# Designing an antibody against a DUF4177 domain-containing protein

Target, a DUF4177 domain-containing protein from Chloroflexota: MTKWEYMYAKAYKEKIEEINGKDVGVFKPQGFLGGIMEGQPEVSEFLEKSGQDGWEVVGICPASEGASYWRLILKRPIS

Starting antibody Fv (heavy chain H: and light chain L:, each numbered sequentially): VH: EVQLVESGGGLVQPGGSLRLSCAASEFTISNYNISWVRQAPGKGLEWVSVILLTGVLRYADSVKGRFTISRDNSKNTLYLQMNSLRAEDTGVYYCARYDRTYLLYWGQGTLVTVSS VL: DIQMTQSPSSLSASVGDRVTITCQASQDIGDELNWYQQKPGKAPKLLIFDADSLNTGVPSRFSASGSGTDFTFTISSLQPEDIATYYCHQAVGNSATFGQGTRLEIK

All structures and binding outcomes here are computational estimates, and none has been measured.

## Mutant 1

Problem: What does changing H:leucine 52 to tyrosine do?

Solution: Predicted affinity is essentially unchanged, so the starting design remains the current lead. In CDR-H2, H:Leu52 packs against target Leu33. Tyrosine also reaches target Phe32 and hydrogen-bonds to its backbone, while L:Ala91 gains a backbone bond to target Leu33. However, H:Asn33 and H:Arg58 lose their bonds to this loop, so gains and losses may cancel.

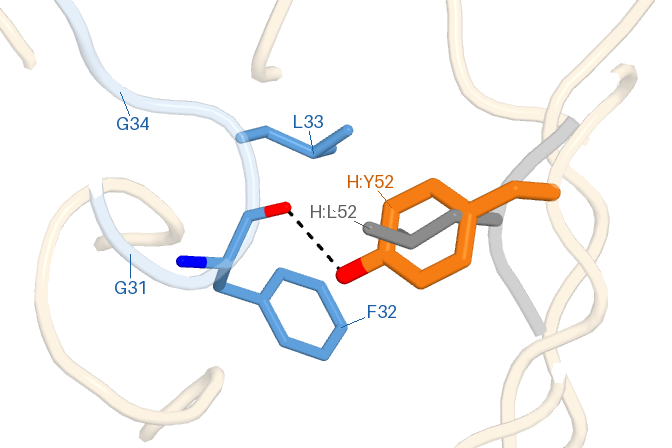
H:leucine 52 (gray) to tyrosine (orange), with target Gly31, Phe32, Leu33 and Gly34 (blue). Only one of the repeated predictions is pictured each time, with dashes for its possible hydrogen bonds; the text goes by what most predictions agree on, which may be fewer bonds.

## Mutant 2

Problem: What if H:leucine 52 to tyrosine is combined with H:leucine 53 to lysine and H:tyrosine 102 to phenylalanine?

Solution: Predicted affinity increases, and this becomes the current lead. H:Tyr52 behaves as before, and neither residue at H:53 makes a steady contact. In CDR-H3, H:Phe102 trades a hydrogen bond to target Tyr12 for packing against Tyr12 and Ala67. H:Leu104 and L:Asn55 also engage target Ala67. Better packing there may help, but neither added mutation is tested alone.

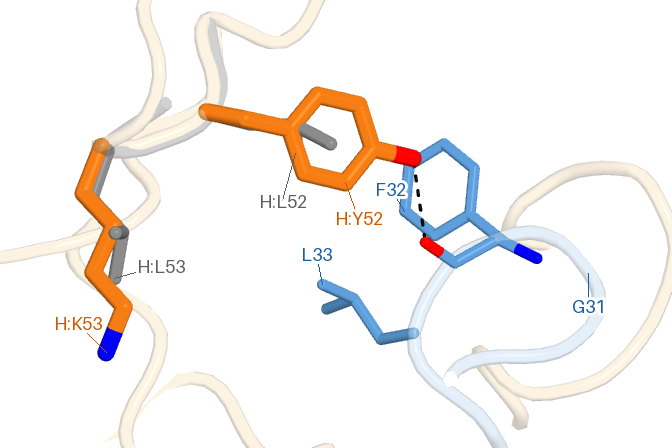
H:leucine 52 to tyrosine and H:leucine 53 to lysine near target Gly31, Phe32 and Leu33, with the old binder laid onto the new pose.

## Mutant 3

Problem: How do H:arginine 97 to histidine, H:arginine 100 to tryptophan and L:alanine 96 to valine fare together?

Solution: Predicted affinity decreases sharply, and no reliable complex emerges. In the current lead, H:Arg97 grazes target Glu65, H:Arg100 packs against target Tyr12 and pairs with Glu17, and L:Ala96 touches target Phe32. The larger tryptophan or valine may crowd the interface, though the cause cannot be isolated.

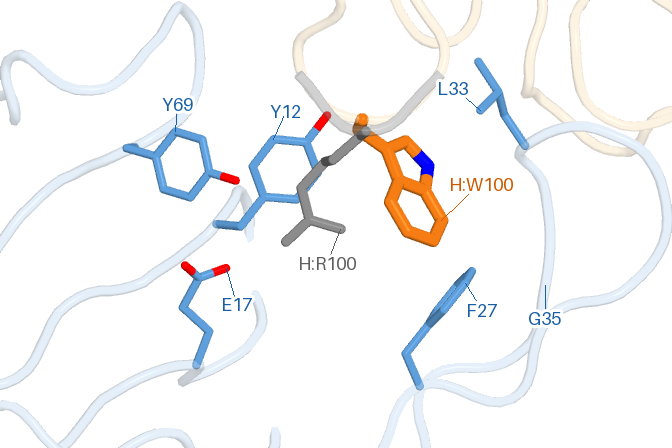
H:arginine 100 to tryptophan, with target residues including Tyr12, Glu17 and Tyr69.

## Mutant 4

Problem: What follows from changing H:phenylalanine 102 to leucine?

Solution: This is expected to reduce affinity greatly, leaving the binding mode uncertain. Leucine is hydrophobic too, but probably cannot cover target Tyr12 and Ala67 as a flat aromatic ring does.

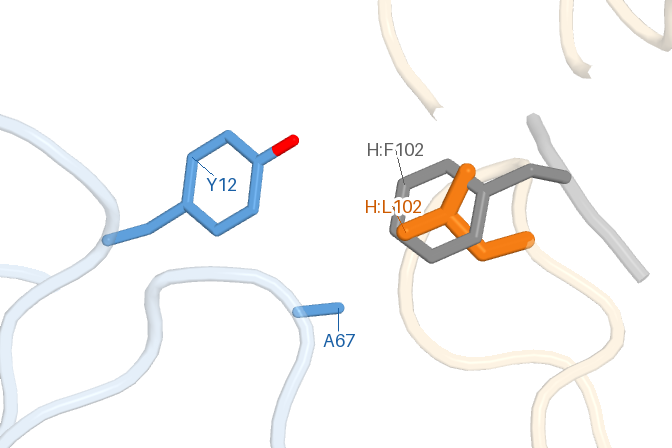
H:phenylalanine 102 to leucine, beside target Tyr12 and Ala67.

## Mutant 5

Problem: What is the effect of L:glycine 93 to serine?

Solution: Predicted affinity decreases steeply, with no dependable placement of the antibody. In CDR-L3, L:Gly93 forms a backbone-to-backbone hydrogen bond with target Phe32. That close approach may need glycine's minimal size or unusual backbone freedom.

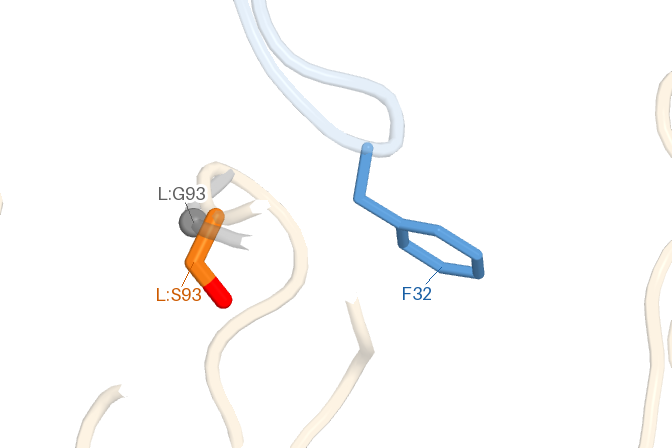
L:glycine 93 to serine, beside target Phe32.

## Mutant 6

Problem: How does H:tyrosine 52 to asparagine compare with the current lead?

Solution: Predicted affinity decreases. Asparagine still touches target Leu33 but seems too short to pack against Phe32 or bond to its backbone. H:Asn33 regains its bond to target Leu33, while L:Ala91 loses its own and L:Val92 leaves target Gly34.

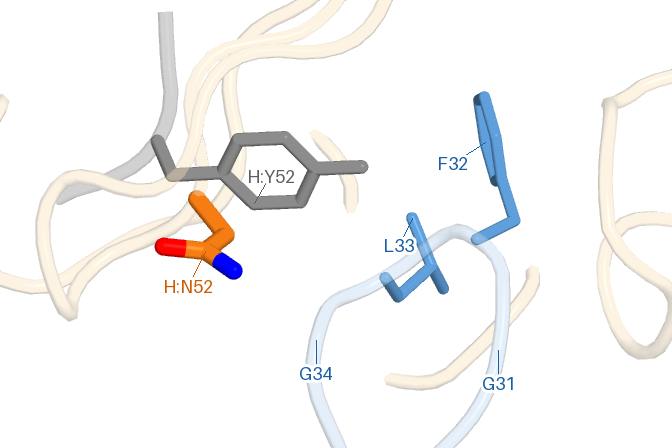
H:tyrosine 52 to asparagine, with target Gly31 through Gly34.

## Mutant 7

Problem: What happens on changing H:tyrosine 105 to phenylalanine?

Solution: The mutation is expected to enhance affinity and joins the current lead. In CDR-H3, H:Tyr105 only brushes target Ser64 and Glu65, whereas phenylalanine packs against Glu65. Removing the hydroxyl may let the ring settle against that residue's nonpolar atoms.

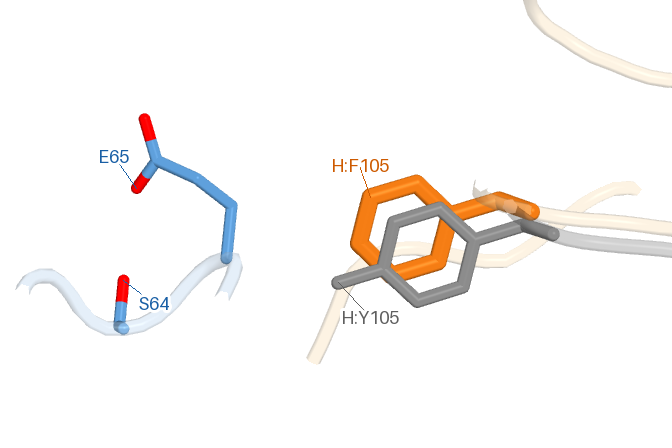
H:tyrosine 105 to phenylalanine, near target Ser64 and Glu65.

## Mutant 8

Problem: What comes of L:asparagine 94 to tyrosine?

Solution: Predicted affinity decreases, so asparagine stays. Both versions of this CDR-L3 residue make only marginal contact with target Phe32, and the contacts do not explain the loss.

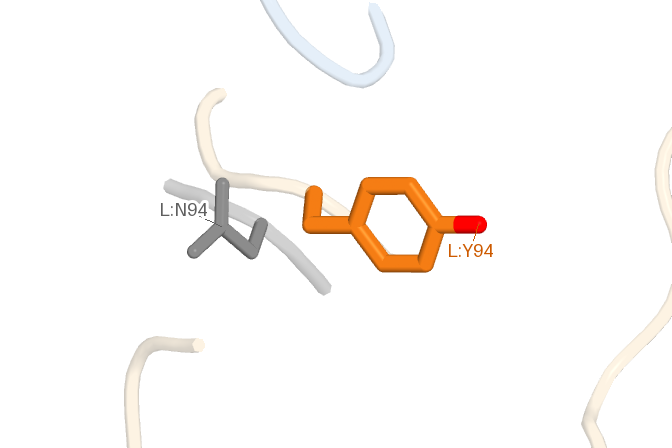
L:asparagine 94 to tyrosine, with no target residue close enough to be drawn.

## Mutant 9

Problem: How does CDR-H3 respond to H:aspartate 99 to serine, H:phenylalanine 102 to tyrosine and H:leucine 104 to phenylalanine?

Solution: Together they are expected to reduce affinity. H:Ser99 gives up packing against target Tyr69 and, like H:Arg97, bonds to the backbone of target Glu65. H:Tyr102 keeps target Ala67 and bonds to its backbone, but leaves Tyr12. H:Phe104 exchanges target Glu65 for Gly66 while keeping Ala67. H:Phe105 and L:Asn55 lose contacts too. The new hydrogen bonds apparently do not repay these losses.

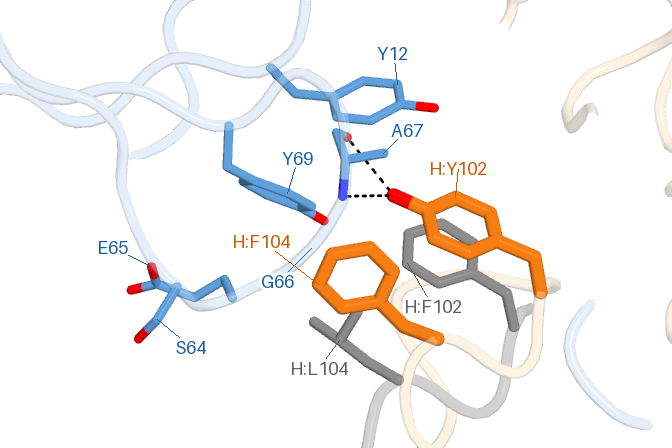
H:phenylalanine 102 to tyrosine and H:leucine 104 to phenylalanine, with target Tyr12, Ser64 through Ala67, and Tyr69.

## Mutant 10

Problem: What about H:arginine 58 to isoleucine, H:aspartate 99 to glutamate and H:phenylalanine 102 to tyrosine?

Solution: A large decrease in affinity is predicted, and the complex cannot be modelled with confidence. In the current lead, H:Arg58 skims target Gly31 and Phe32, H:Asp99 rests against target Tyr69, and H:Phe102 covers target Tyr12 and Ala67. Earlier designs accommodate H:Tyr102, so it is unlikely to be the sole cause.

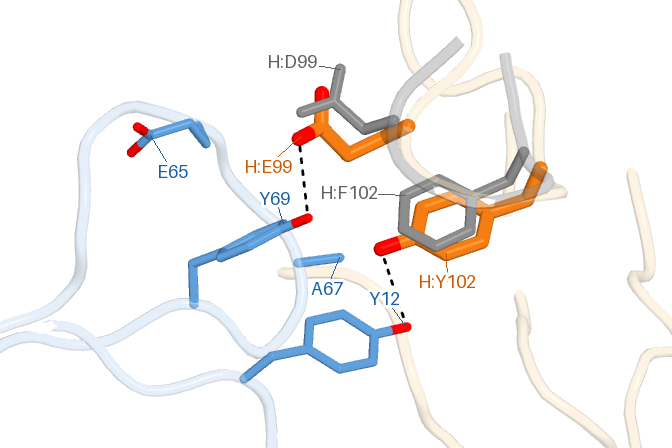
H:phenylalanine 102 to tyrosine and H:aspartate 99 to glutamate, with target Tyr12, Glu65, Ala67 and Tyr69.

## Mutant 11

Problem: Where does H:tyrosine 52 to phenylalanine leave the design?

Solution: Predicted affinity decreases. The ring still packs against target Phe32 and Leu33, and H:Arg58 adds packing against Phe32, but the bond to the Phe32 backbone disappears. The hydroxyl seems valuable here. The original leucine lacks one too, but H:Asn33 and H:Arg58 bond to the loop in that design.

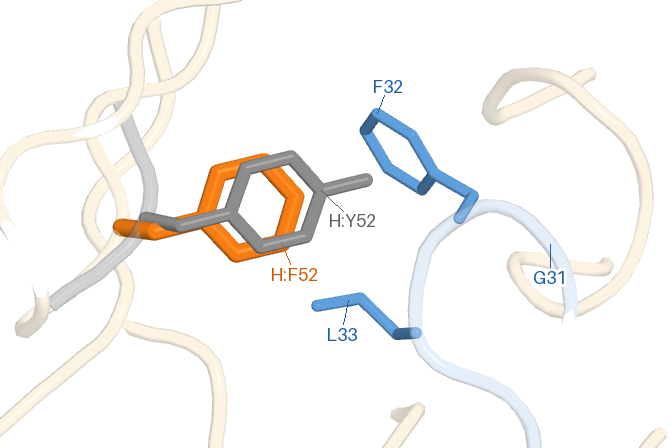
H:tyrosine 52 to phenylalanine, beside target Gly31, Phe32 and Leu33.

## Mutant 12

Problem: What results from H:tyrosine 52 to glutamate, H:threonine 101 to isoleucine and L:alanine 96 to arginine?

Solution: The trio is expected to reduce affinity severely and yields no convincing complex. All three original residues pack against target Phe32, Leu33 or both. Burying two charges beside these hydrophobic side chains is plausibly costly, although isoleucine may contribute as well.

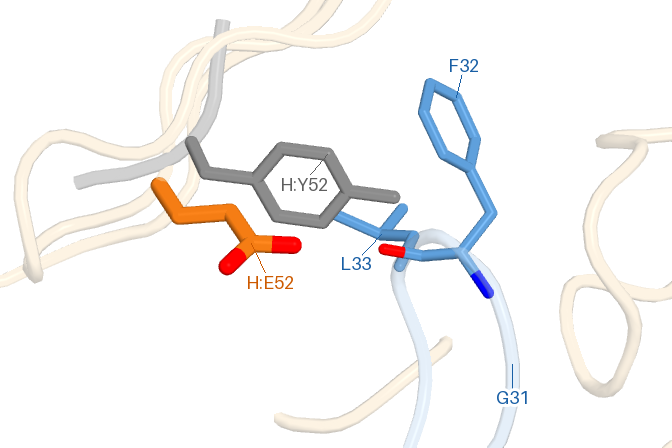
H:tyrosine 52 to glutamate, near target Gly31, Phe32 and Leu33.

## Mutant 13

Problem: What do H:phenylalanine 102 to isoleucine, L:glycine 93 to tyrosine and L:asparagine 94 to histidine do jointly?

Solution: Predicted affinity decreases greatly, without a trustworthy binding mode. This mutant removes the ring on target Tyr12 and Ala67, replaces the glycine bonded to target Phe32, and alters its peripheral neighbor. Mutants 4 and 5 suggest that either of the first two changes could suffice.

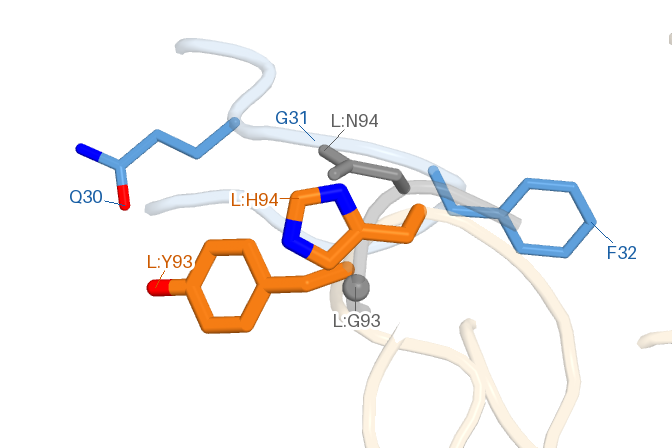
L:glycine 93 to tyrosine and L:asparagine 94 to histidine, near target Gln30, Gly31 and Phe32.

## Mutant 14

Problem: How does the framework mutation L:phenylalanine 49 to tryptophan fare?

Solution: It is expected to reduce affinity sharply, and the antibody's position becomes uncertain. L:Phe49 lies against target Tyr12, Ala67 and Ser68, in a space probably too snug for tryptophan's double ring.

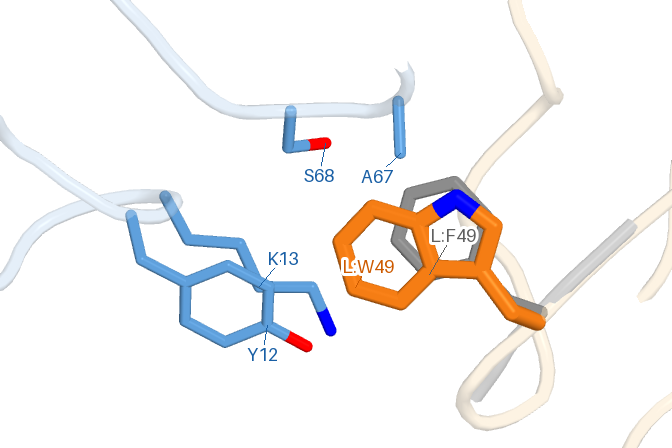
L:phenylalanine 49 to tryptophan, with target Tyr12, Lys13, Ala67 and Ser68.

## Mutant 15

Problem: What is the outcome of H:tyrosine 98 to valine, H:arginine 100 to lysine and L:alanine 91 to isoleucine?

Solution: Predicted affinity decreases by a wide margin. H:Lys100 preserves arginine's contacts and adds a hydrogen bond to target Tyr69. H:Val98 loses tyrosine's packing against target Phe32 and Leu33. L:Ile91 shifts its packing from target Phe32 to Leu33, and its backbone bond the opposite way. H:Val50 and H:Tyr52 also stop packing against Phe32. Disruption of the pocket around target Phe32 is the likeliest explanation.

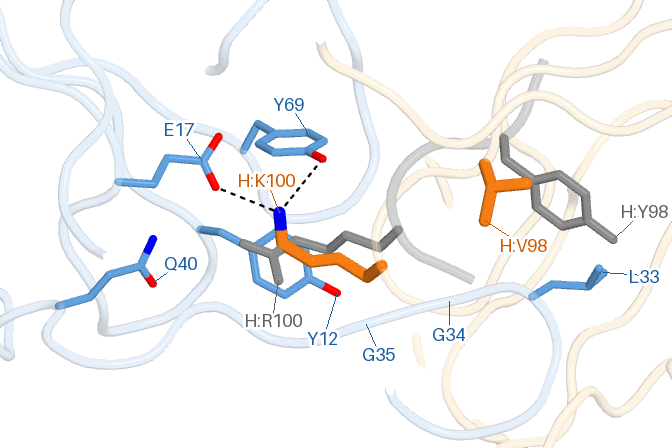
H:arginine 100 to lysine and H:tyrosine 98 to valine, with target residues including Tyr12, Glu17, Leu33 and Tyr69.

## Mutant 16

Problem: What does H:arginine 100 to histidine bring?

Solution: Predicted affinity increases, making this the current lead. Histidine keeps the packing against target Tyr12 and replaces the salt bridge to Glu17 with a hydrogen bond. H:Asp99 gains a bond to target Tyr69, while H:Leu104 leaves target Glu65. A compact polar ring may fit better than flexible arginine.

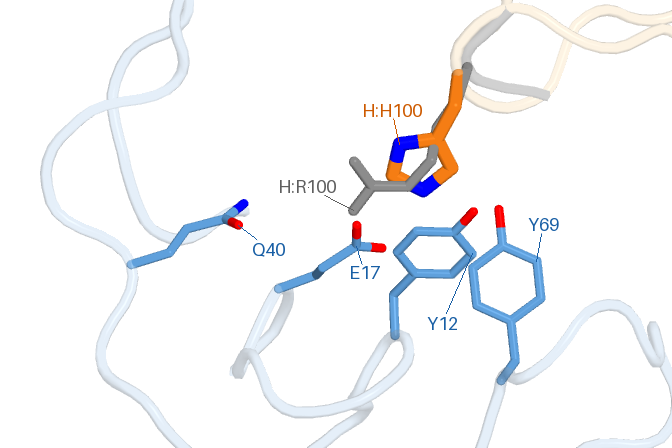
H:arginine 100 to histidine, with target Tyr12, Glu17, Gln40 and Tyr69.

## What this target wants

Mutant 16 is the best design overall, with much higher predicted affinity than the start. It carries H:Tyr52, H:Lys53, H:His100, H:Phe102 and H:Phe105.

Final sequence: VH: EVQLVESGGGLVQPGGSLRLSCAASEFTISNYNISWVRQAPGKGLEWVSVIYKTGVLRYADSVKGRFTISRDNSKNTLYLQMNSLRAEDTGVYYCARYDHTFLLFWGQGTLVTVSS VL: DIQMTQSPSSLSASVGDRVTITCQASQDIGDELNWYQQKPGKAPKLLIFDADSLNTGVPSRFSASGSGTDFTFTISSLQPEDIATYYCHQAVGNSATFGQGTRLEIK

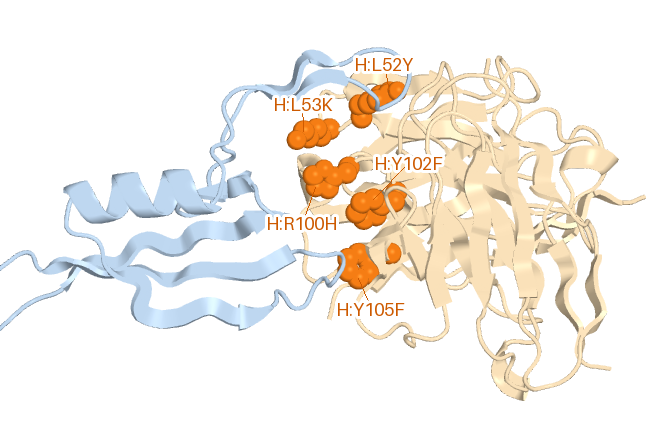
The final complex, with the target pale blue, the binder pale orange and side chains that differ from the start as orange spheres.

The predictions favor a largely hydrophobic pocket for target Phe32 and Leu33, lined by H:Trp47, H:Val50, H:Tyr52, H:Tyr98, L:Ala91 and L:Ala96. H:Tyr52, L:Ala91 and L:Gly93 also hydrogen-bond to that loop's backbone.

Around target Tyr12 and Glu65 through Ala67, they favor phenylalanines at H:102, H:105 and L:49. Polar partners complete the interface: H:His100 for target Glu17, H:Asp99 for target Tyr69, and L:Asp50 and L:Ser53 for target Lys13. H:Lys53 pairs with target Asp23 in the final model, though its contribution is untested.

The predictions argue against replacing L:Gly93, enlarging L:Phe49, putting tyrosine at L:94, or losing the ring at H:102 or the hydroxyl at H:52. Less certainly, since these changes come only in combinations, they disfavor added charge or reshaped side chains in the pocket for target Phe32.